# Antibody Fv mutants against an *Austropuccinia psidii* RNase H-like protein

The target is the reverse transcriptase RNase H-like domain-containing protein of *Austropuccinia psidii* MF-1.

Target sequence, possibly a single domain: MKKIKYSLTNAPLLLIPDWKLPFKLYIDACDEGLGAALHQVQIVTEKPYEGPICFISRQIKPTGARYGASQMECLCLFWALEKLHYYLDGSMFEVITDFNALKSLLNMNTPNRQMLRWLISIQEYRGNMIIVHKAENIHKNSDGLSR

Starting Fv, with heavy (HC) and light (LC) chains each numbered sequentially: VH: QVQLPESGPRLVKPSETLSLTCSVSGESINSRFNYWTWIRQHPGKGLEWIGNIRAGRTANYSPSLKTRLTISIDTSKNQFYLRLNSATAADTAVYYCARKGFVLNEDGNDDYVIDVWGQGTTVTVSS VL: DIVMTQSPLSLPVTPGEPASISCRSSQSLVDSDGIILLDWYLQKPGQSPQLLIYLASIRFSGVPDRFSGSGSGTYFTLKISRVEAEDVGVYYCMQNDDYTGTFGQGTKVEIK

Computed backbone of the complex, before any changes:
Amino acid sequence: MKKIKYSLTNAPLLLIPDWKLPFKLYIDACDEGLGAALHQVQIVTEKPYEGPICFISRQIKPTGARYGASQMECLCLFWALEKLHYYLDGSMFEVITDFNALKSLLNMNTPNRQMLRWLISIQEYRGNMIIVHKAENIHKNSDGLSR
Amino acid sequence: QVQLPESGPRLVKPSETLSLTCSVSGESINSRFNYWTWIRQHPGKGLEWIGNIRAGRTANYSPSLKTRLTISIDTSKNQFYLRLNSATAADTAVYYCARKGFVLNEDGNDDYVIDVWGQGTTVTVSS
Amino acid sequence: DIVMTQSPLSLPVTPGEPASISCRSSQSLVDSDGIILLDWYLQKPGQSPQLLIYLASIRFSGVPDRFSGSGSGTYFTLKISRVEAEDVGVYYCMQNDDYTGTFGQGTKVEIK
């Protein structure tokens, strides 16, 4: 919530997608809900510019602690792919996450039933998707905005 | 608004193939997150699940119909199909297409549910 | 094969009074994570079915709070706290499985 509010307050230039270029999908799951931002690096005024294309969010009340942190991050990725499939289906993209173990979680041999349902759909993107862990400085700022 | 009109012949002769089309409007059928579903309702009786399909995956079928049943999808036409071979009078029903889609509420409850239904089409199997 | 059995099959009601419908399954509908895989649908006269309740007790978006679901294991209940005229129709419970689905026979709710 706070991350999205700050982005709107700073009035970033919203990009129109260039379908020939890869996307960046930032995801963040916290005890207040799910958030994602879709970005692209384009040439704007003859210089590279990374900018947002769209933002999505969903409030999950803190009492909705049905899932642990790892399950919530997986759910956030699944949800973001579902909401943004118009952009991401058939496109190359990076998933930017502050959850260090997401890549290993996506390769689990024995996920529980609920995670398996999400992972089946996530695996459809595996050939086009790269998981990237954020640097420490970015995680510090994200934690302050998400928590 | 997602809509799921069914179409196809309303009268089918015994031993012939029952074939129906569901035309999806308002969203792409190429969503890997939806199970495109067939359900039928016999005259004066309840609902019966027939099967479903996701784009890019093989179909799931009711065990009682599996040997006669084919469900397929054509993403270029935004349609999915039902074929039921060797029709009998017992296949007379109203046939619905439906979407089993993902839902998530503010309390963190999530599931796959049948959240969109077609209007239904009546198919009669008789001489 | 899971069998879903509803009771009663016919339920005449007076507007403003409560109503209760039960559903039994031949097998537990609780998965390995404790999730209850039962849905309720309403088919109003001349209409396609519509979702009311999922996960045994969670109201779908836009469903009035007079509808409530409960139960676990093999026995489930749908309650309407005050029946309105628009609540007439056939109510179905459904076992919601990843690979199949199974409906109960239906309960016809009608005004006395």

All structures are computer models, and all binding effects are predicted from them rather than measured.

## 1. CDR-H2 and CDR-L1

HC Arg57→Leu with LC Ile35→Leu is predicted to leave the hold on the target far looser than in the baseline, the best design so far. HC Arg57 forms a salt bridge with target Glu124 and hydrogen-bonds to the Ile120 backbone, which a leucine side chain cannot do. LC Ile35 only grazes target Arg66. The mutant has no reliable binding model, and neither mutation can be singled out.

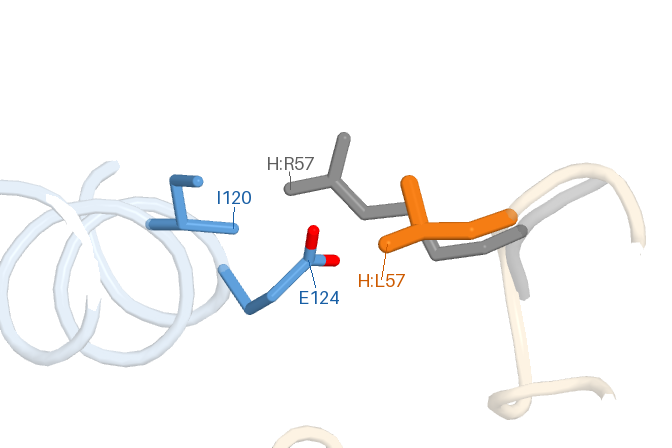
HC Arg57→Leu is overlaid on the baseline pose, with the old side chain gray, the new one orange, and target Ile120 and Glu124 blue. Here and below, any dashes link polar atoms that lie close in one sampled model; the text follows the consensus of the predictions, so the two can differ.

## 2. CDR-H3

The mutant carrying HC Leu104→Ile, Asp107→Arg and Asp110→Glu has much lower predicted affinity than the baseline, and its placement is uncertain. HC Leu104 originally rests against target Arg58 and Ile60, while HC Asp107 and Asp110 pair with target Lys61 and Arg66. Reversing a charge beside Lys61 plausibly causes repulsion, although the two conservative changes may also disturb the fit.

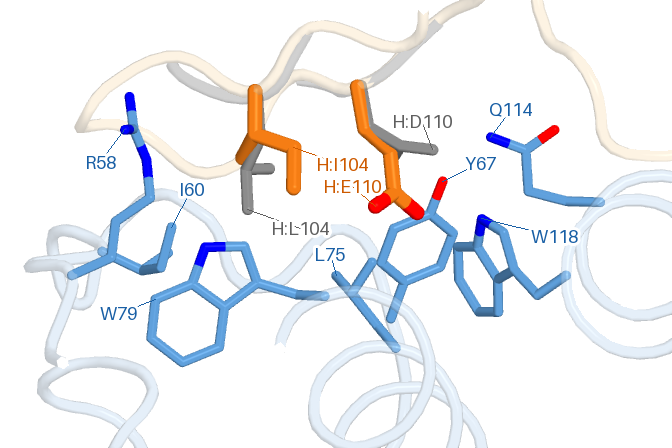
HC Leu104→Ile and Asp110→Glu are overlaid on the baseline pose near target Arg58, Ile60, Tyr67 and Trp118.

## 3. CDR-H1 and CDR-H3

After HC Arg32→Pro, Leu104→Tyr and Glu106→Asp, the binder is expected to bind far more tightly. HC Pro32 gives up arginine's salt bridge to target Asp89 but lies against helical Ser121, Glu124 and Tyr125, with a backbone hydrogen bond to Ser121. HC Tyr104 reaches target Arg58, Trp79 and Lys83 and hydrogen-bonds to Glu82, suggesting that a ring with a polar tip suits this mixed surface.

HC Asp106 retains the backbone bond to target Lys61 and adds packing there. HC Asp110 loses target Tyr67 and Trp118 but gains a salt bridge with Arg58. The individual contributions are unresolved, and all three mutations enter the baseline.

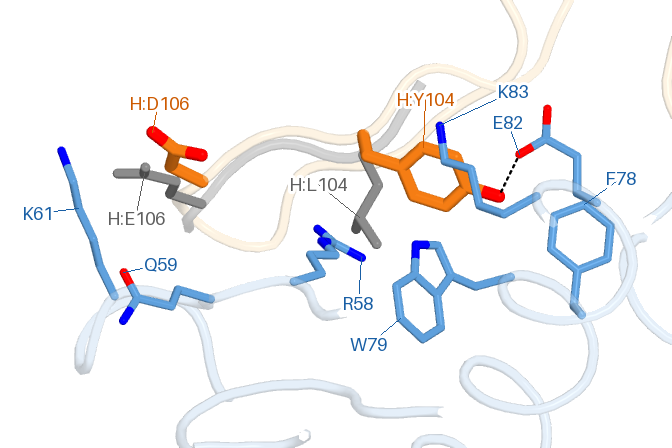
HC Leu104→Tyr and Glu106→Asp are shown with target Arg58, Lys61, Trp79, Glu82 and Lys83.

## 4. CDR-H3 and CDR-L1

Benchmarked against the baseline, HC Phe102→Leu with LC Asp33→Asn ranks lower for predicted binding. HC Leu102 still meets target Phe78 and adds Glu82, but the aromatic pairing is gone. LC Asn33 hydrogen-bonds to target Asn112 in place of packing against it, and LC Asp31 loses its salt bridge to target Arg113. Less negative charge beside this basic patch may contribute.

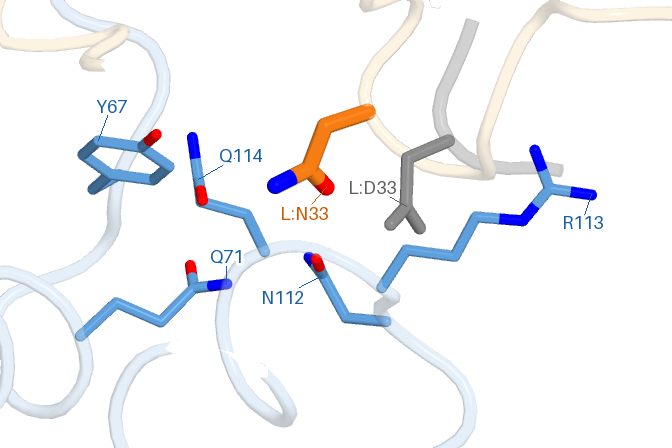
LC Asp33→Asn is shown with target Asn112, Arg113 and Gln114.

## 5. CDR-H2 and CDR-H3

HC Arg54→Gly, Tyr104→Asp and Tyr112→Trp together loosen the predicted hold considerably, leaving no dependable model of the complex. Glycine removes the side chain that pairs HC Arg54 with target Glu124. Aspartate replaces the HC Tyr104 ring with a negative charge near target Glu82, and tryptophan adds bulk where HC Tyr112 meets target Arg117. Any of these could be costly.

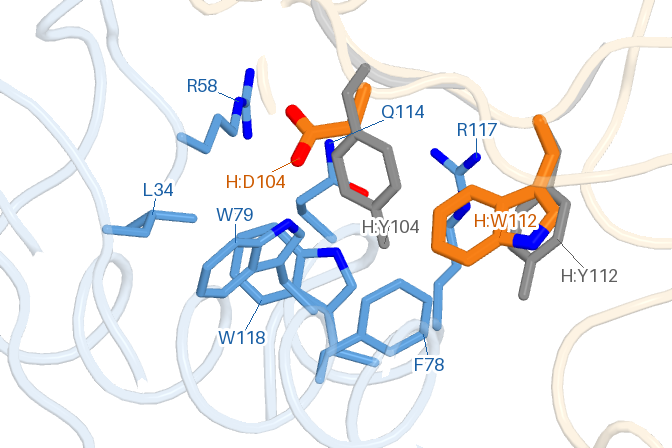
HC Tyr112→Trp and Tyr104→Asp are overlaid on the baseline pose near target Arg58, Phe78, Trp79 and Arg117.

## 6. CDR-H2 and CDR-H3

For the HC Arg54→Thr, Tyr104→Trp mutant, computed affinity is lower than the baseline's. HC Thr54 makes no lasting contact, forfeiting the bridge to target Glu124. HC Trp104 keeps a hydrogen bond to target Glu82 and extends to Leu75 and Phe78, but leaves Lys83. LC Asp31 also loses its bridge to target Arg113, and HC Lys100 approaches the like-charged target Arg117. These changes may outweigh the broader packing.

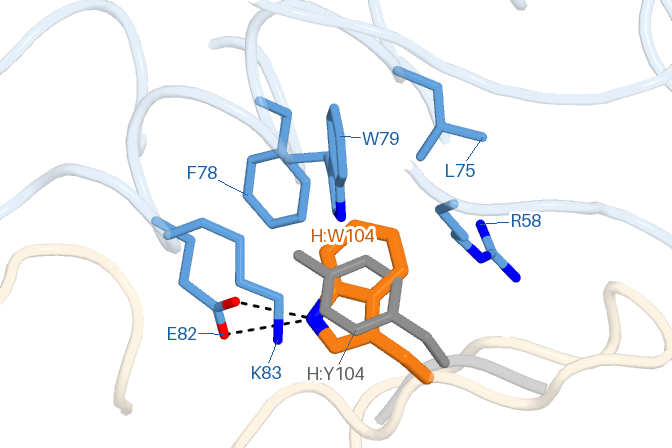
HC Tyr104→Trp is shown with target Arg58, Leu75, Phe78, Trp79, Glu82 and Lys83.

## 7. CDR-H3 and CDR-L1

After HC Tyr104→Arg and LC Asp33→Thr, the binder is expected to bind far more loosely. No bound position is modelled with confidence. Arginine could pair with target Glu82, but it replaces the ring with a positive charge between target Arg58 and Lys83. Threonine simultaneously removes an acid beside target Asn112, so the cause remains ambiguous.

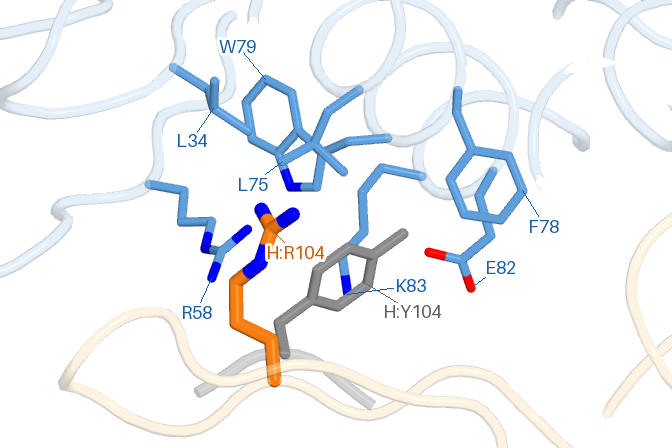
HC Tyr104→Arg is overlaid on the baseline pose among target Arg58, Trp79, Glu82 and Lys83.

## 8. CDR-H2 and CDR-H3

Against the baseline, HC Arg57→Leu with Asn105→Pro ranks higher for predicted binding. HC Arg57 now only brushes target Glu124, so, unlike in mutant 1, leucine has no salt bridge to forfeit and makes similarly marginal contact. HC Pro105 preserves the backbone hydrogen bond to target Arg58 and may stiffen the loop in a suitable shape.

HC Ser31 gains packing on target His85, and HC Tyr104 on Glu82. HC Arg54 exchanges its bridge to target Glu124 for a hydrogen bond to Ser121. Neither mutation is tested alone, and both join the baseline.

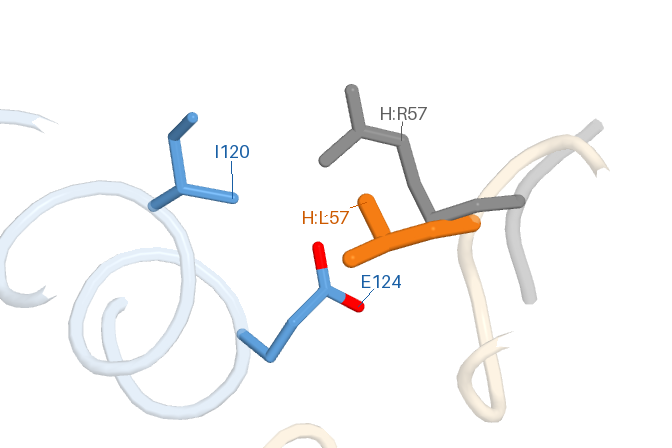
HC Arg57→Leu is shown with target Ile120 and Glu124.

## 9. CDR-H1 and CDR-H3

HC Ser31→Asn, Tyr104→Trp and Gly108→Leu leave the modelled hold far looser than the baseline's. HC Asn31 still touches target His85, and HC Trp104 keeps tyrosine's partners while adding target Leu75. HC Leu108 meets target Ile60 and Tyr67 but loses glycine's backbone bond to Arg66, and HC Pro32 loses its bond to target Ser121. The bulkier residues may displace the loops, so that extra packing costs backbone hydrogen bonds.

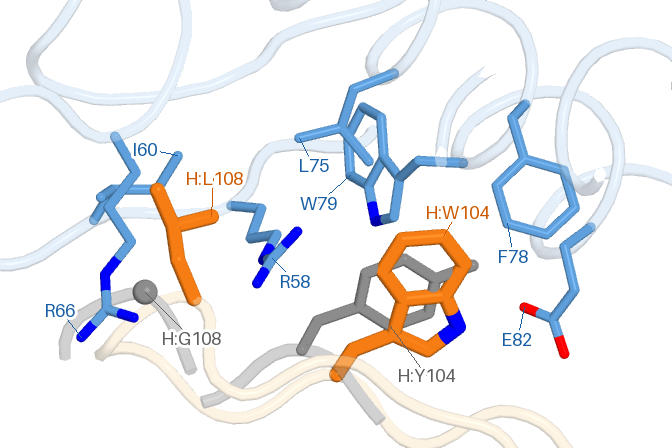
HC Tyr104→Trp and Gly108→Leu are shown with target Arg58, Ile60, Arg66, Leu75 and Trp79.

## 10. CDR-H2, CDR-H3 and CDR-L1

The mutant combining HC Leu57→Ile, HC Tyr112→Asn and LC Leu37→Arg has lower predicted affinity than the baseline. HC Ile57 gains firmer contact with target Glu124, but HC Asn112 loses tyrosine's packing against target Arg117. LC Arg37 abandons target Arg113 and lies against Arg117. Replacing a ring's contact with a nearby like charge probably disfavors this arginine-rich helix.

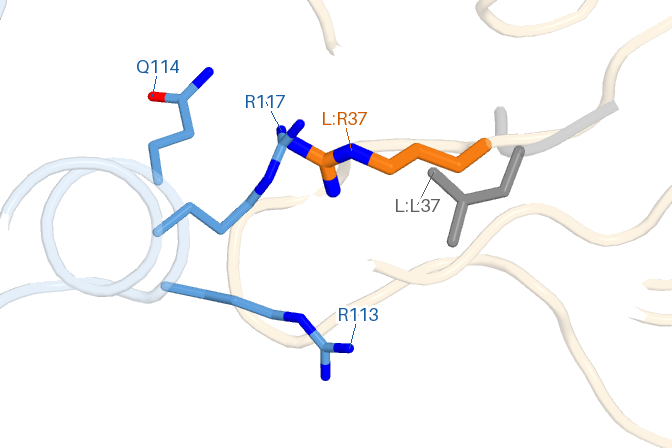
LC Leu37→Arg is shown with target Arg113, Gln114 and Arg117.

## 11. CDR-H1 and CDR-H3

With HC Phe33→Val, Phe102→His and Gly108→Glu, the binder is expected to bind much more loosely, and its orientation is unresolved. HC Phe33 spans two target helices through Phe78, Leu81, Glu82, Ser121 and Tyr125, a space valine is probably too small to fill. Histidine is more polar than HC Phe102, which meets target Phe78, Gln114 and Trp118. Glutamate may restrict the backbone where HC Gly108 bonds to target Arg66.

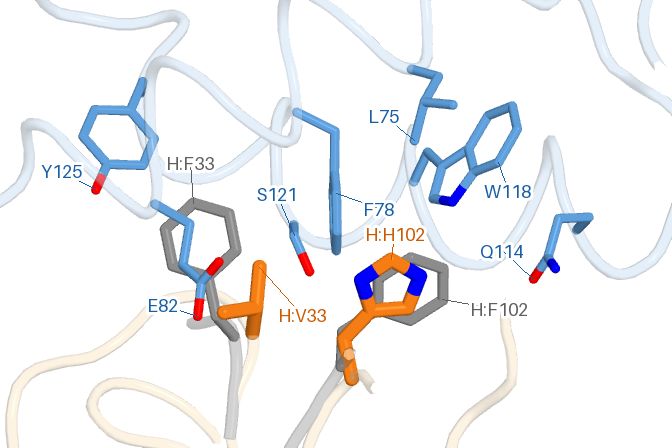
HC Phe33→Val and Phe102→His are overlaid on the baseline pose near target Phe78, Trp118, Ser121 and Tyr125.

## 12. CDR-H1 and CDR-L1

Compared with the baseline, HC Ser31→Tyr with LC Asp33→Asn ranks lower for computed binding. HC Tyr31 finds no partner beyond target His85, while HC Asn30 loses its bond to target Asp89 and HC Tyr104 leaves target Lys83. LC Asn33 keeps the hydrogen bond to target Asn112 but not the packing. As in mutant 4, aspartate appears preferable here, although the change is again not isolated.

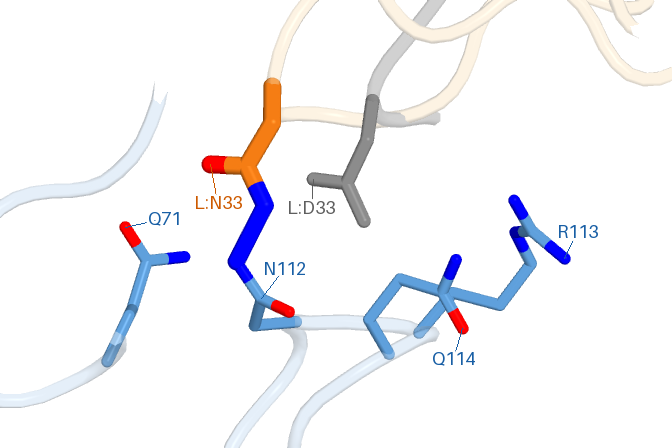
LC Asp33→Asn is shown beside target Gln71, Asn112, Arg113 and Gln114.

## 13. CDR-H1 and CDR-L1

HC Ser28→Gly with LC Leu37→Gln leaves the predicted hold about as it was. Neither residue at HC position 28 steadily contacts the target, and LC Gln37 lies against target Arg113 as leucine does. An uncharged polar side chain therefore seems tolerated there. HC Asn30 adds a hydrogen bond to target His85 without evident benefit, and the baseline is retained.

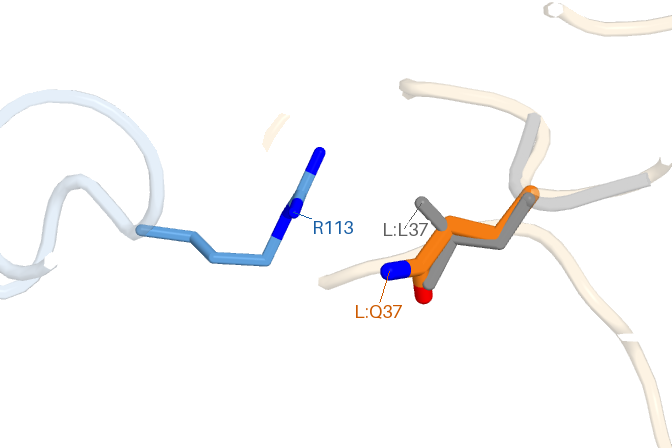
LC Leu37→Gln is shown with target Arg113.

## 14. CDR-H1, CDR-H3 and CDR-L1

For the HC Phe33→Leu, HC Asp110→Tyr, LC Asp31→Ser mutant, predicted affinity is far below the baseline's, with no trustworthy bound structure. Leucine removes the ring lying between target Phe78 and Tyr125. The other mutations remove the acids that pair HC Asp110 with target Arg58 and LC Asp31 with target Arg113. Packing and electrostatic losses cannot be separated.

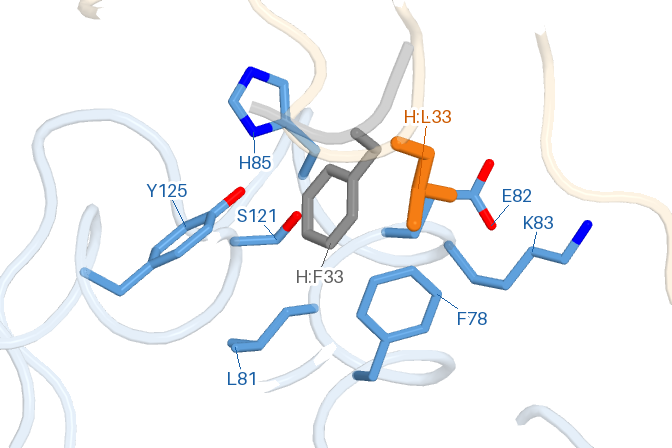
HC Phe33→Leu is overlaid on the baseline pose near target Phe78, Leu81, Ser121 and Tyr125.

## 15. CDR-H1 and CDR-H3

After HC Ser28→Pro and Tyr104→Arg, the binder is expected to bind far more loosely, and the complex cannot be modelled reliably. HC Ser28 has no stable target partner, though proline could distort its loop. As in mutant 7, arginine removes the ring contacting target Trp79 and brings positive charge toward Arg58 and Lys83. The recurrence implicates this mutation without proving it responsible.

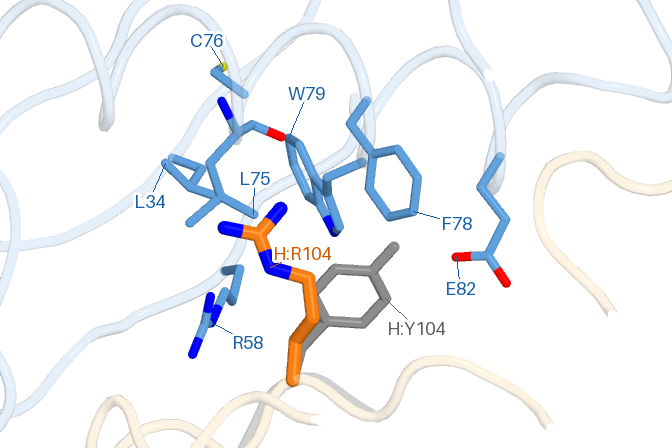
HC Tyr104→Arg is overlaid on the baseline pose near target Arg58, Phe78, Trp79 and Glu82.

## Final design and target preferences

Mutant 8 is the best overall, carrying HC Arg32→Pro, Arg57→Leu, Leu104→Tyr, Asn105→Pro and Glu106→Asp. Its interface is modelled confidently, and its predicted binding is far stronger than the starting design's.

Final sequence: VH: QVQLPESGPRLVKPSETLSLTCSVSGESINSPFNYWTWIRQHPGKGLEWIGNIRAGLTANYSPSLKTRLTISIDTSKNQFYLRLNSATAADTAVYYCARKGFVYPDDGNDDYVIDVWGQGTTVTVSS VL: DIVMTQSPLSLPVTPGEPASISCRSSQSLVDSDGIILLDWYLQKPGQSPQLLIYLASIRFSGVPDRFSGSGSGTYFTLKISRVEAEDVGVYYCMQNDDYTGTFGQGTKVEIK

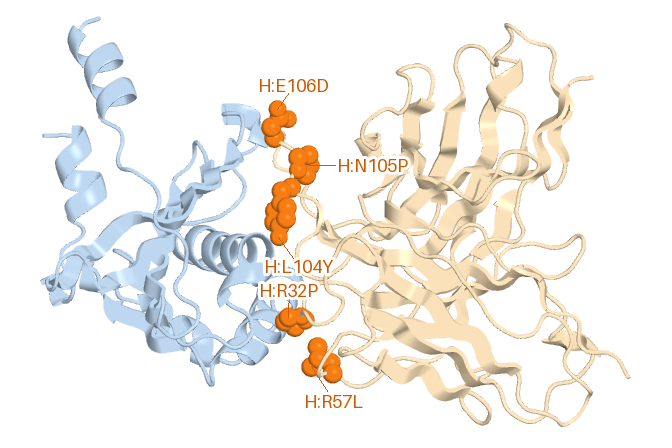
The final complex shows the target in pale blue, the binder in pale orange, and side chains differing from the start as orange spheres.

The predictions favor aromatic packing on the target helices: HC Phe33 between Phe78 and Tyr125, HC Phe102 against Phe78 and Trp118, and HC Tyr104 against Trp79 with a hydrogen bond to Glu82. Compact HC Pro32 and hydrogen-bonding HC Arg54 engage target Ser121. HC Pro105, Asp106 and Gly108 supply backbone bonds to target Arg58, Lys61 and Arg66, respectively.

The target's arginines favor acidic partners: HC Asp110 for Arg58, LC Asp31 for Arg113, and HC Asp111 and LC Asp98 for Arg117, which HC Tyr112 also covers. LC position 37 appears to accept uncharged leucine or glutamine.

Although every mutation is assessed in combination, the predictions argue against shrinking the aromatic residues, placing charge or tryptophan at HC position 104, enlarging HC Gly108, neutralizing the CDR-L1 aspartates, or adding positive charge beside the target's basic residues.